# Editing a minibinder against an acyltransferase

The target is an acyltransferase.

Target sequence: MLPDADELAEVLLDLAVPHEDINALVRMGRRVTDDPELLRFLRASVEELVRGMGEVGGAVDLPQLDWASGPLQRCFPVYVFVAALPYTRAYHRARGIPADVSRRTLADLGRNMTVHRRRYGRAGVQAPWWLTRHFRGELYQLGRLQFERTRPGQRTARALTAAGLDMGSGALCLNLHIPDCLGPLSPAACERSLALAADFFATHYPEEKFRAALCHSWLLDGQLKQYLPADSNIVRFQDRFHIVHEDREQADTEPVQFVFGDPELAVGTLPRRTAVERAVGDHLRAGGHWYIGHGWFAL

Starting binder: SLKRRLVRRFWRWLKRFMRKRFGPGVYIQYDGDDGEITIYFDDDDDHSEARRLFRRLVRLFRRFLRRLFN

Predicted complex (target, then binder):
Amino acid sequence: MLPDADELAEVLLDLAVPHEDINALVRMGRRVTDDPELLRFLRASVEELVRGMGEVGGAVDLPQLDWASGPLQRCFPVYVFVAALPYTRAYHRARGIPADVSRRTLADLGRNMTVHRRRYGRAGVQAPWWLTRHFRGELYQLGRLQFERTRPGQRTARALTAAGLDMGSGALCLNLHIPDCLGPLSPAACERSLALAADFFATHYPEEKFRAALCHSWLLDGQLKQYLPADSNIVRFQDRFHIVHEDREQADTEPVQFVFGDPELAVGTLPRRTAVERAVGDHLRAGGHWYIGHGWFAL
Amino acid sequence: SLKRRLVRRFWRWLKRFMRKRFGPGVYIQYDGDDGEITIYFDDDDDHSEARRLFRRLVRLFRRFLRRLFN
Repeated sequence: MLPDADELAEVLLDLAVPHEDINALVRMGRRVTDDPELLRFLRASVEELVRGMGEVGGAVDLPQLDWASGPLQRCFPVYVFVAALPYTRAYHRARGIPADVSRRTLADLGRNMTVHRRRYGRAGVQAPWWLTRHFRGELYQLGRLQFERTRPGQRTARALTAAGLDMGSGALCLNLHIPDCLGPLSPAACERSLALAADFFATHYPEEKFRAALCHSWLLDGQLKQYLPADSNIVRFQDRFHIVHEDREQADTEPVQFVFGDPELAVGTLPRRTAVERAVGDHLRAGGHWYIGHGWFAL
Repeated sequence: SLKRRLVRRFWRWLKRFMRKRFGPGVYIQYDGDDGEITIYFDDDDDHSEARRLFRRLVRLFRRFLRRLFN
């Protein structure tokens, strides 16, 4: 199931796992291999992860190791993803996915662990259900943006149909995700990502028709226009979308995590170095709240 | 400990209950170190009813634990 210690360390490096976590993960990997109950749980978890690989919208609920505690419980998803790698790589190879796209996409595991360590001061995987998209061929990183093959929710699907798009059986969309660590969200970077995605999906998923690009993010909150000029990168990004709705429930932790790196920072301590930092922090300091916006544009 | 076992039993029940009522796109994460229970959704539909119910159930359970152990 798992590679040997030397190979495991190399795999973890390729997945961008924080260097300070690698030795402990390699040591615990021996326990997972040597304990029949843990090995059985690993096998069952990998089976769940890989079932229906490549299909859109698989509702994969990875089993959680709830009868153990500590580092092994927190890090167990790492072993599930590592053990699944041969299947993911075979799928990517069969689809002709370039190795550099595969590597960049799967490295989000290590970025997730970096976020977990910043927040909790220890190794772990925050929201492992999110990473199943990466390992199942549902999501790819293409330049500045990530693109997920998806079906829209009911509210978005109604908006697309009302706008004249054919949302009949089998209609798909590309859900856009914006990593916080890949530089400015400039119009040029976005245009390059969209061009890469157009070529990528036409080449590797020619049987699929993607009707629209979707985005579900605090970056689509219209309140940002109160603080940022019309020619700012974020406002120009917003202007690409037709906004369907904004969530009614506040999502203040989203921009705080994205901009400041820790969703639990006290509002009074937030720095004011950049325009975006000031926009997010000043609004919160005034008693305001941020919301997830939901938008689309036709492909 | 008894407290930890009760939290795990509640989490398993809550996960099953919420997924049955609101569908398989509901995810309930458990953190064994601090006992934190978190809810996530995998689509853009309105989940406010599910979030309100989740928060209420967790609040009631936390109150029960406080009475039992404090």

All structures here are computed models, so every effect on binding is a prediction rather than a measurement.

## R55→Y

R55→Y: no predicted change in binding. In the binder's second helix, R55 forms a salt bridge with target E249, whereas tyrosine finds no steady partner. That charge pair seems to add little, as is common for salt bridges exposed to water. The starting design remains the running best.

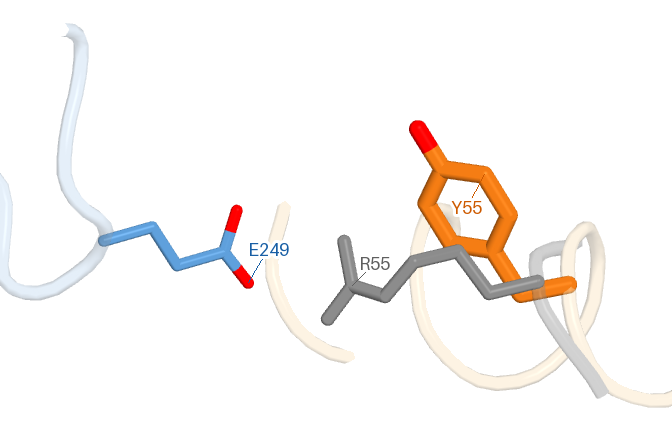
R55→Y near target E249, with the old side chain in gray, the new one in orange and target residues in blue. Dashes in these pictures mark polar contacts in a single prediction; the description keeps to bonds found in a majority of the models.

## W11→F

The W11→F form of the binder is predicted to grip the target more tightly. Either ring at this first-helix position rests against target Q64 and D66, so the contact changes lie elsewhere. Binder R19 and D44 gain hydrogen bonds to target A59 and H245, respectively, and binder D42 meets target W129, while binder R8 loses its hydrogen bond to the backbone of target D66. The smaller ring may let the whole binder settle more comfortably. This variant becomes the running best.

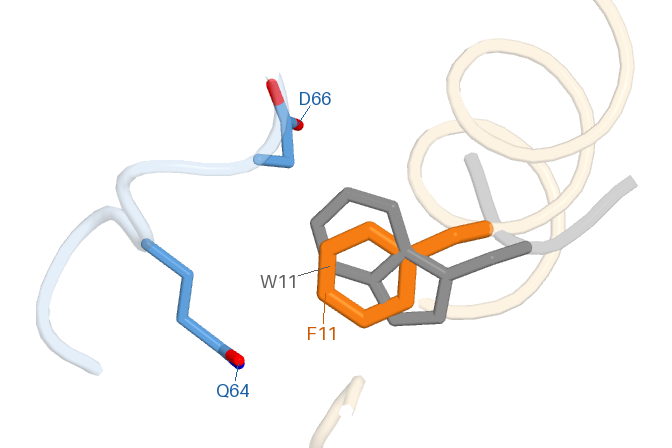
W11→F beside target Q64 and D66.

## P24→Y/G32→S/D42→V/D44→Y

For this binder, P24→Y/G32→S/D42→V/D44→Y is predicted to be binding-neutral. All these edits fall in loops. Binder Y24 adds contact with target D61, and binder S32 hydrogen-bonds to the target's Q73 and A68 backbone. In exchange, valine at binder position 42 gives up the salt bridge to target R133, and tyrosine at 44 stays against target H216 but loses hydrogen bonds to G153, T156 and H245. Gains and losses may cancel, and none of the edits is kept.

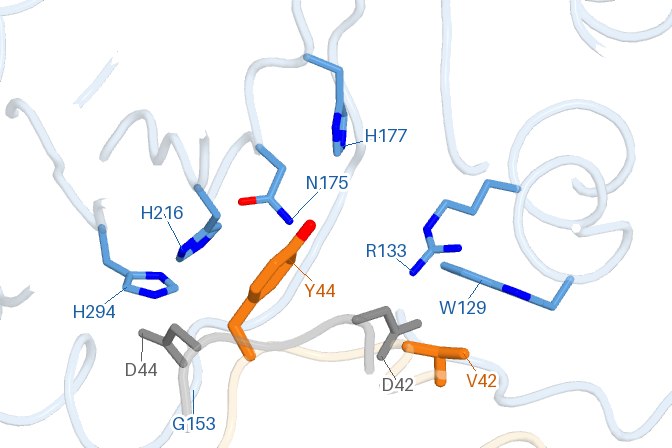
D42→V and D44→Y among target residues including W129, R133, G153 and H216.

## D33→Y/R51→K

D33→Y/R51→K: a far worse binder in the prediction. The variant cannot be placed reliably on the target, so only the old contacts offer clues. Binder loop residue D33 pairs with target R74 and R122 and hydrogen-bonds to the backbone of target G70, while R51, in the binder's second helix, pairs with target E249.

Lysine preserves a positive charge, but tyrosine puts a bulky neutral ring where a small acid meets arginines. That makes D33→Y the likelier cause, though this variant does not separate the edits. The running best stands.

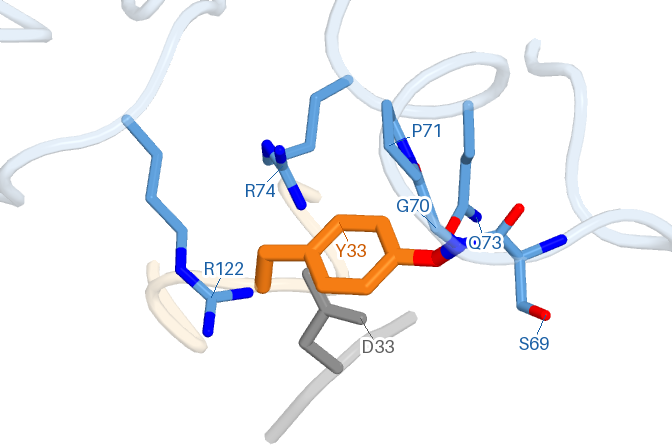
D33→Y with target G70, R74, R122 and their neighbors.

## R8→D/F11→M/D42→L/D44→E

The R8→D/F11→M/D42→L/D44→E form is expected to grip the target about as tightly as the running best. In the binder's first helix, D8 brings a negative charge close to target D66, and M11 touches D66 but no longer target Q64. Binder K15 switches its salt bridge from target D61 to D66, as binder R12 loses its own. In the binder's loop, L42 touches target R133 without a charge pair, and E44 trades the aspartate's hydrogen bonds for a backbone one with target H294. The contacts do not readily explain why this costs so little. These edits are not carried forward.

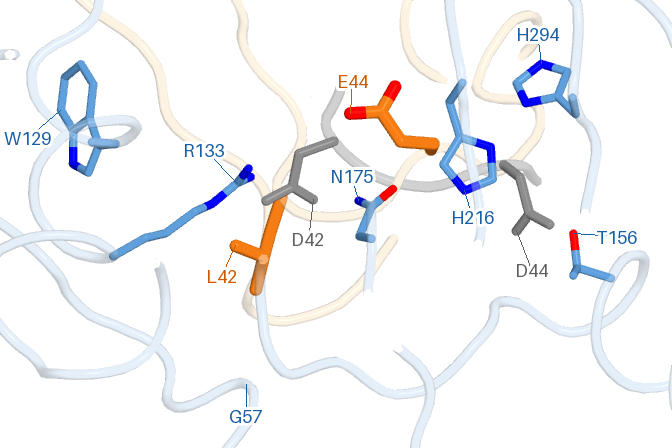
D42→L and D44→E near target W129, R133, H216 and H294.

## F11→Y

For this binder, F11→Y makes no real difference to computed binding. Tyrosine still lies against target D66 and adds a hydrogen bond to target Q64, but binder I28 loses its backbone hydrogen bond to that same glutamine. This looks like an even trade, and the running best keeps F11.

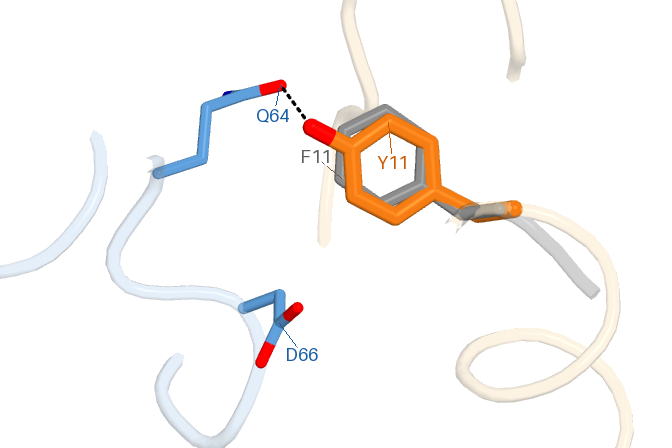
F11→Y next to target Q64 and D66.

## K15→R

K15→R: a better binder, as modeled. Lysine at this first-helix position already forms a salt bridge with target D61. Arginine keeps it and adds hydrogen bonds to the target backbone at D61 and L62. Its broad guanidinium group can donate hydrogen bonds in several directions at once, which plausibly suits a loop offering both an acid and backbone carbonyls. Although binder D44 loses its backbone hydrogen bond to target H245, R15 joins F11 in the running best.

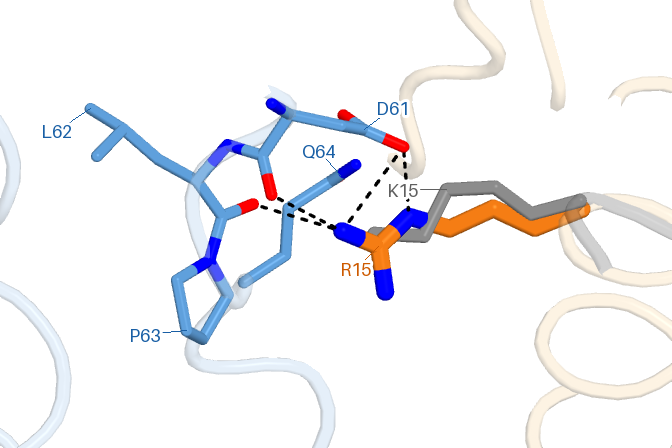
K15→R alongside target D61, L62, P63 and Q64.

## R8→Y/Y27→F

The R8→Y/Y27→F form is predicted to grip the target less tightly. Binder Y8 gains hydrogen bonds to the target backbone at D66 and A68. F27, in the binder's first strand, stays against target D61 and W129 and also reaches A59. However, binder R15 and R19 lose their hydrogen bonds to the backbone of target D61 and A59, respectively, and binder P24 parts from A59. Those losses may outweigh the gains, but neither edit can be blamed alone. Both are dropped.

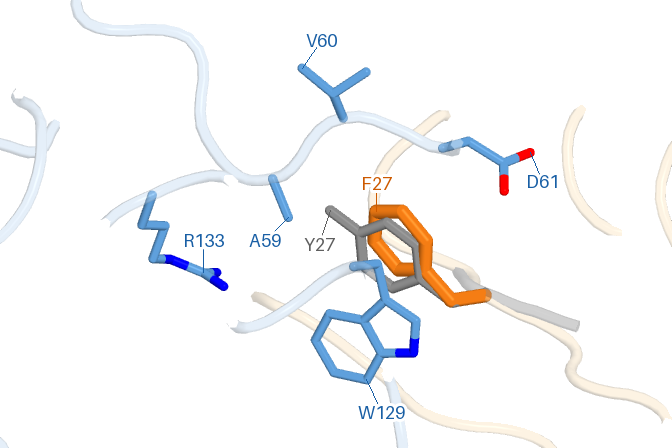
Y27→F with target residues including A59, D61 and W129.

## I28→V/Y30→F

For this binder, I28→V/Y30→F helps predicted binding. Both positions lie in the first strand and keep their backbone hydrogen bonds to target Q64. Binder position 30 also keeps its backbone bond to target Q73 and its contact with D66. Elsewhere, binder R19 loses its salt bridge to target D61, and binder P24 leaves target A59.

The contacts therefore do not explain the gain, though slightly smaller side chains might help the strand sit well within the binder. The pair enters the running best together.

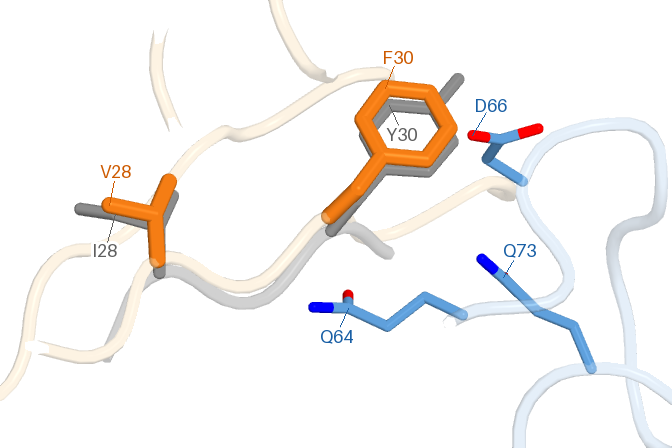
I28→V/Y30→F near target Q64, D66 and Q73.

## R8→K/R15→E

R8→K/R15→E: a far worse binder by prediction, with no trustworthy bound arrangement. Lysine retains the charge at binder position 8, where arginine lies against target D66 and W67. Glutamate reverses the charge at binder position 15 and cannot donate arginine's hydrogen bonds to the target backbone. Repulsion from target D61 is a plausible cause, though the edits are not tested apart. The running best is unchanged.

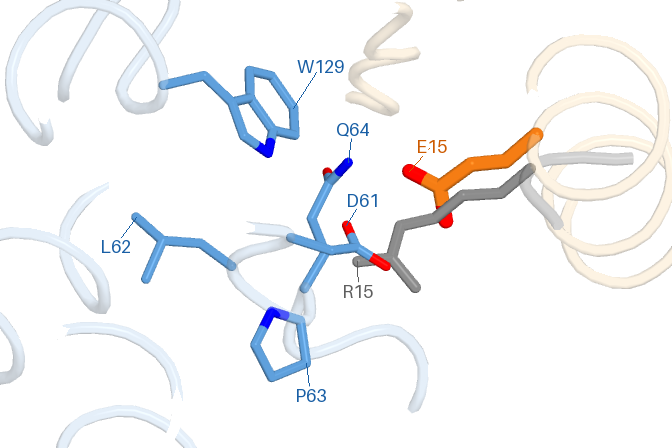
R15→E with target D61, L62 and nearby residues.

## G32→A

The G32→A form is expected to grip the target less tightly. This binder loop position keeps its backbone hydrogen bond to target Q73, and alanine adds contact with target S69. Binder D45 also comes to touch target G153. Nothing in these contacts accounts for the decline. Glycine permits backbone angles that are awkward for alanine, which may matter in this particular version of the binder. The running best keeps G32 at this step.

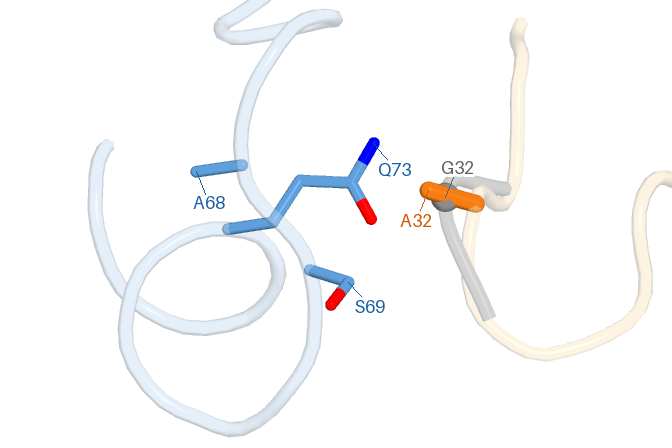
G32→A beside target A68, S69 and Q73.

## R8→K/R51→Y

For this binder, R8→K/R51→Y is computed to be binding-neutral. Binder K8 touches target D66 but not W67, and binder Y51 loses the hold that arginine has on target E249. Binder R15 and R19 also shed some contact with target L62 and D61, respectively. Neither edit is kept.

The result helps interpret earlier variants. Tolerance of R8→K points to R15→E as the damaging half of that pair, and tolerance of a neutral residue at binder position 51 strengthens the case against D33→Y.

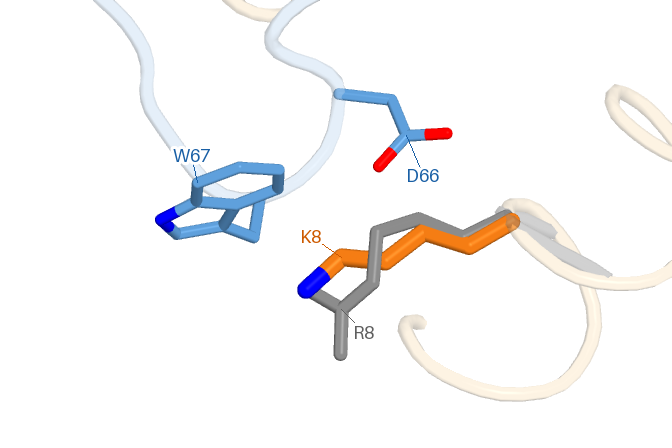
R8→K near target D66 and W67.

## G32→A/I39→P/D43→G/S48→R

G32→A/I39→P/D43→G/S48→R: a better binder in the prediction. Binder A32 again touches target S69. P39, in the binder's second strand, has no lasting target contact, and binder loop residue G43 only grazes target H294. R48, in the binder's second helix, sits near target R248, a normally unfavorable meeting of like charges. Elsewhere, binder D31 gains a salt bridge to target R122 and binder Y40 meets target A127, while binder R19 slips off target D61.

Because G32→A alone weakens predicted binding, the other edits presumably offset it or change its setting. Proline and glycine could reshape the backbone, but no single edit can take the credit. The whole set enters the running best.

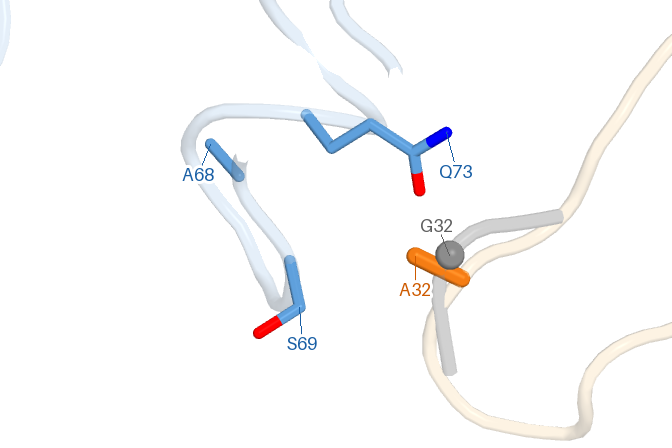
G32→A in the combined variant, with target A68, S69 and Q73.

## N70→G

The N70→G form is predicted to grip the target about as tightly as the running best. The binder's last residue makes no steady target contact as either asparagine or glycine. A new contact between binder Q29 and target P128 brings no evident benefit, and the edit is not kept.

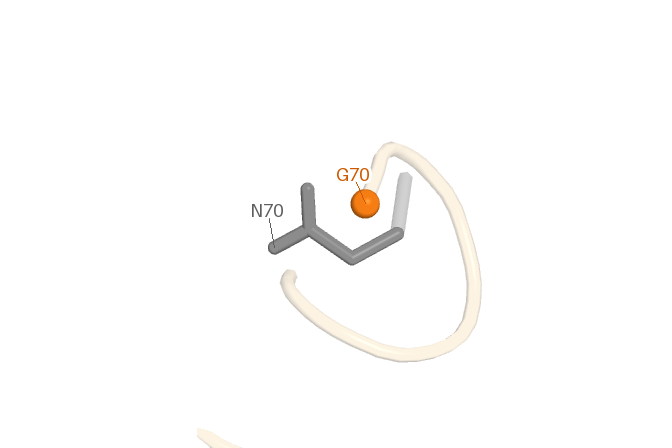
N70→G in the binder, with no target residue close enough to draw.

## The overall best and what the target wants

The overall best design is: SLKRRLVRRFFRWLRRFMRKRFGPGVYVQFDADDGEITPYFDGDDDHREARRLFRRLVRLFRRFLRRLFN

It carries W11→F/K15→R/I28→V/Y30→F/G32→A/I39→P/D43→G/S48→R. It is predicted to bind far better than the starting design, and its interface is modeled with confidence.

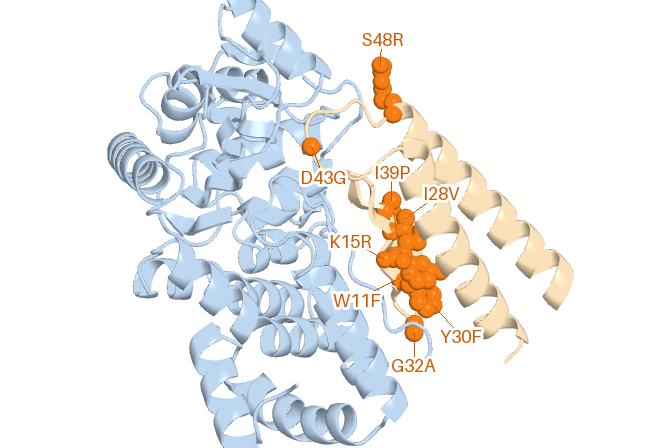
The final complex, with the target in pale blue, the binder in pale orange and side chains that differ from the start as orange spheres.

The predictions favor matching charges at two patches. The target's acidic loop, around D61 and D66, meets binder R12 and R15, with arginine preferred to lysine at 15. The target's basic R74 and R122 meet binder D33 and D31. Avoid an acid at binder position 15 or a bulky neutral ring at 33, the likeliest causes of the largest predicted losses.

At binder position 11, the predictions favor phenylalanine over tryptophan, and tyrosine does about as well as phenylalanine. The binder's first strand holds target Q64 and Q73 through its backbone, with V28 and F30 favored as a pair. Binder aromatics Y27 and Y40 lie against target W129, and the combination R8→Y/Y27→F is best avoided. Alanine at binder position 32 is favored only in company with P39, G43 and R48.

Other contacts appear more forgiving. Binder D42 and D44 can be replaced within larger sets of edits, and either R51 or R55 can give up its salt bridge to target E249, with little change in predicted binding.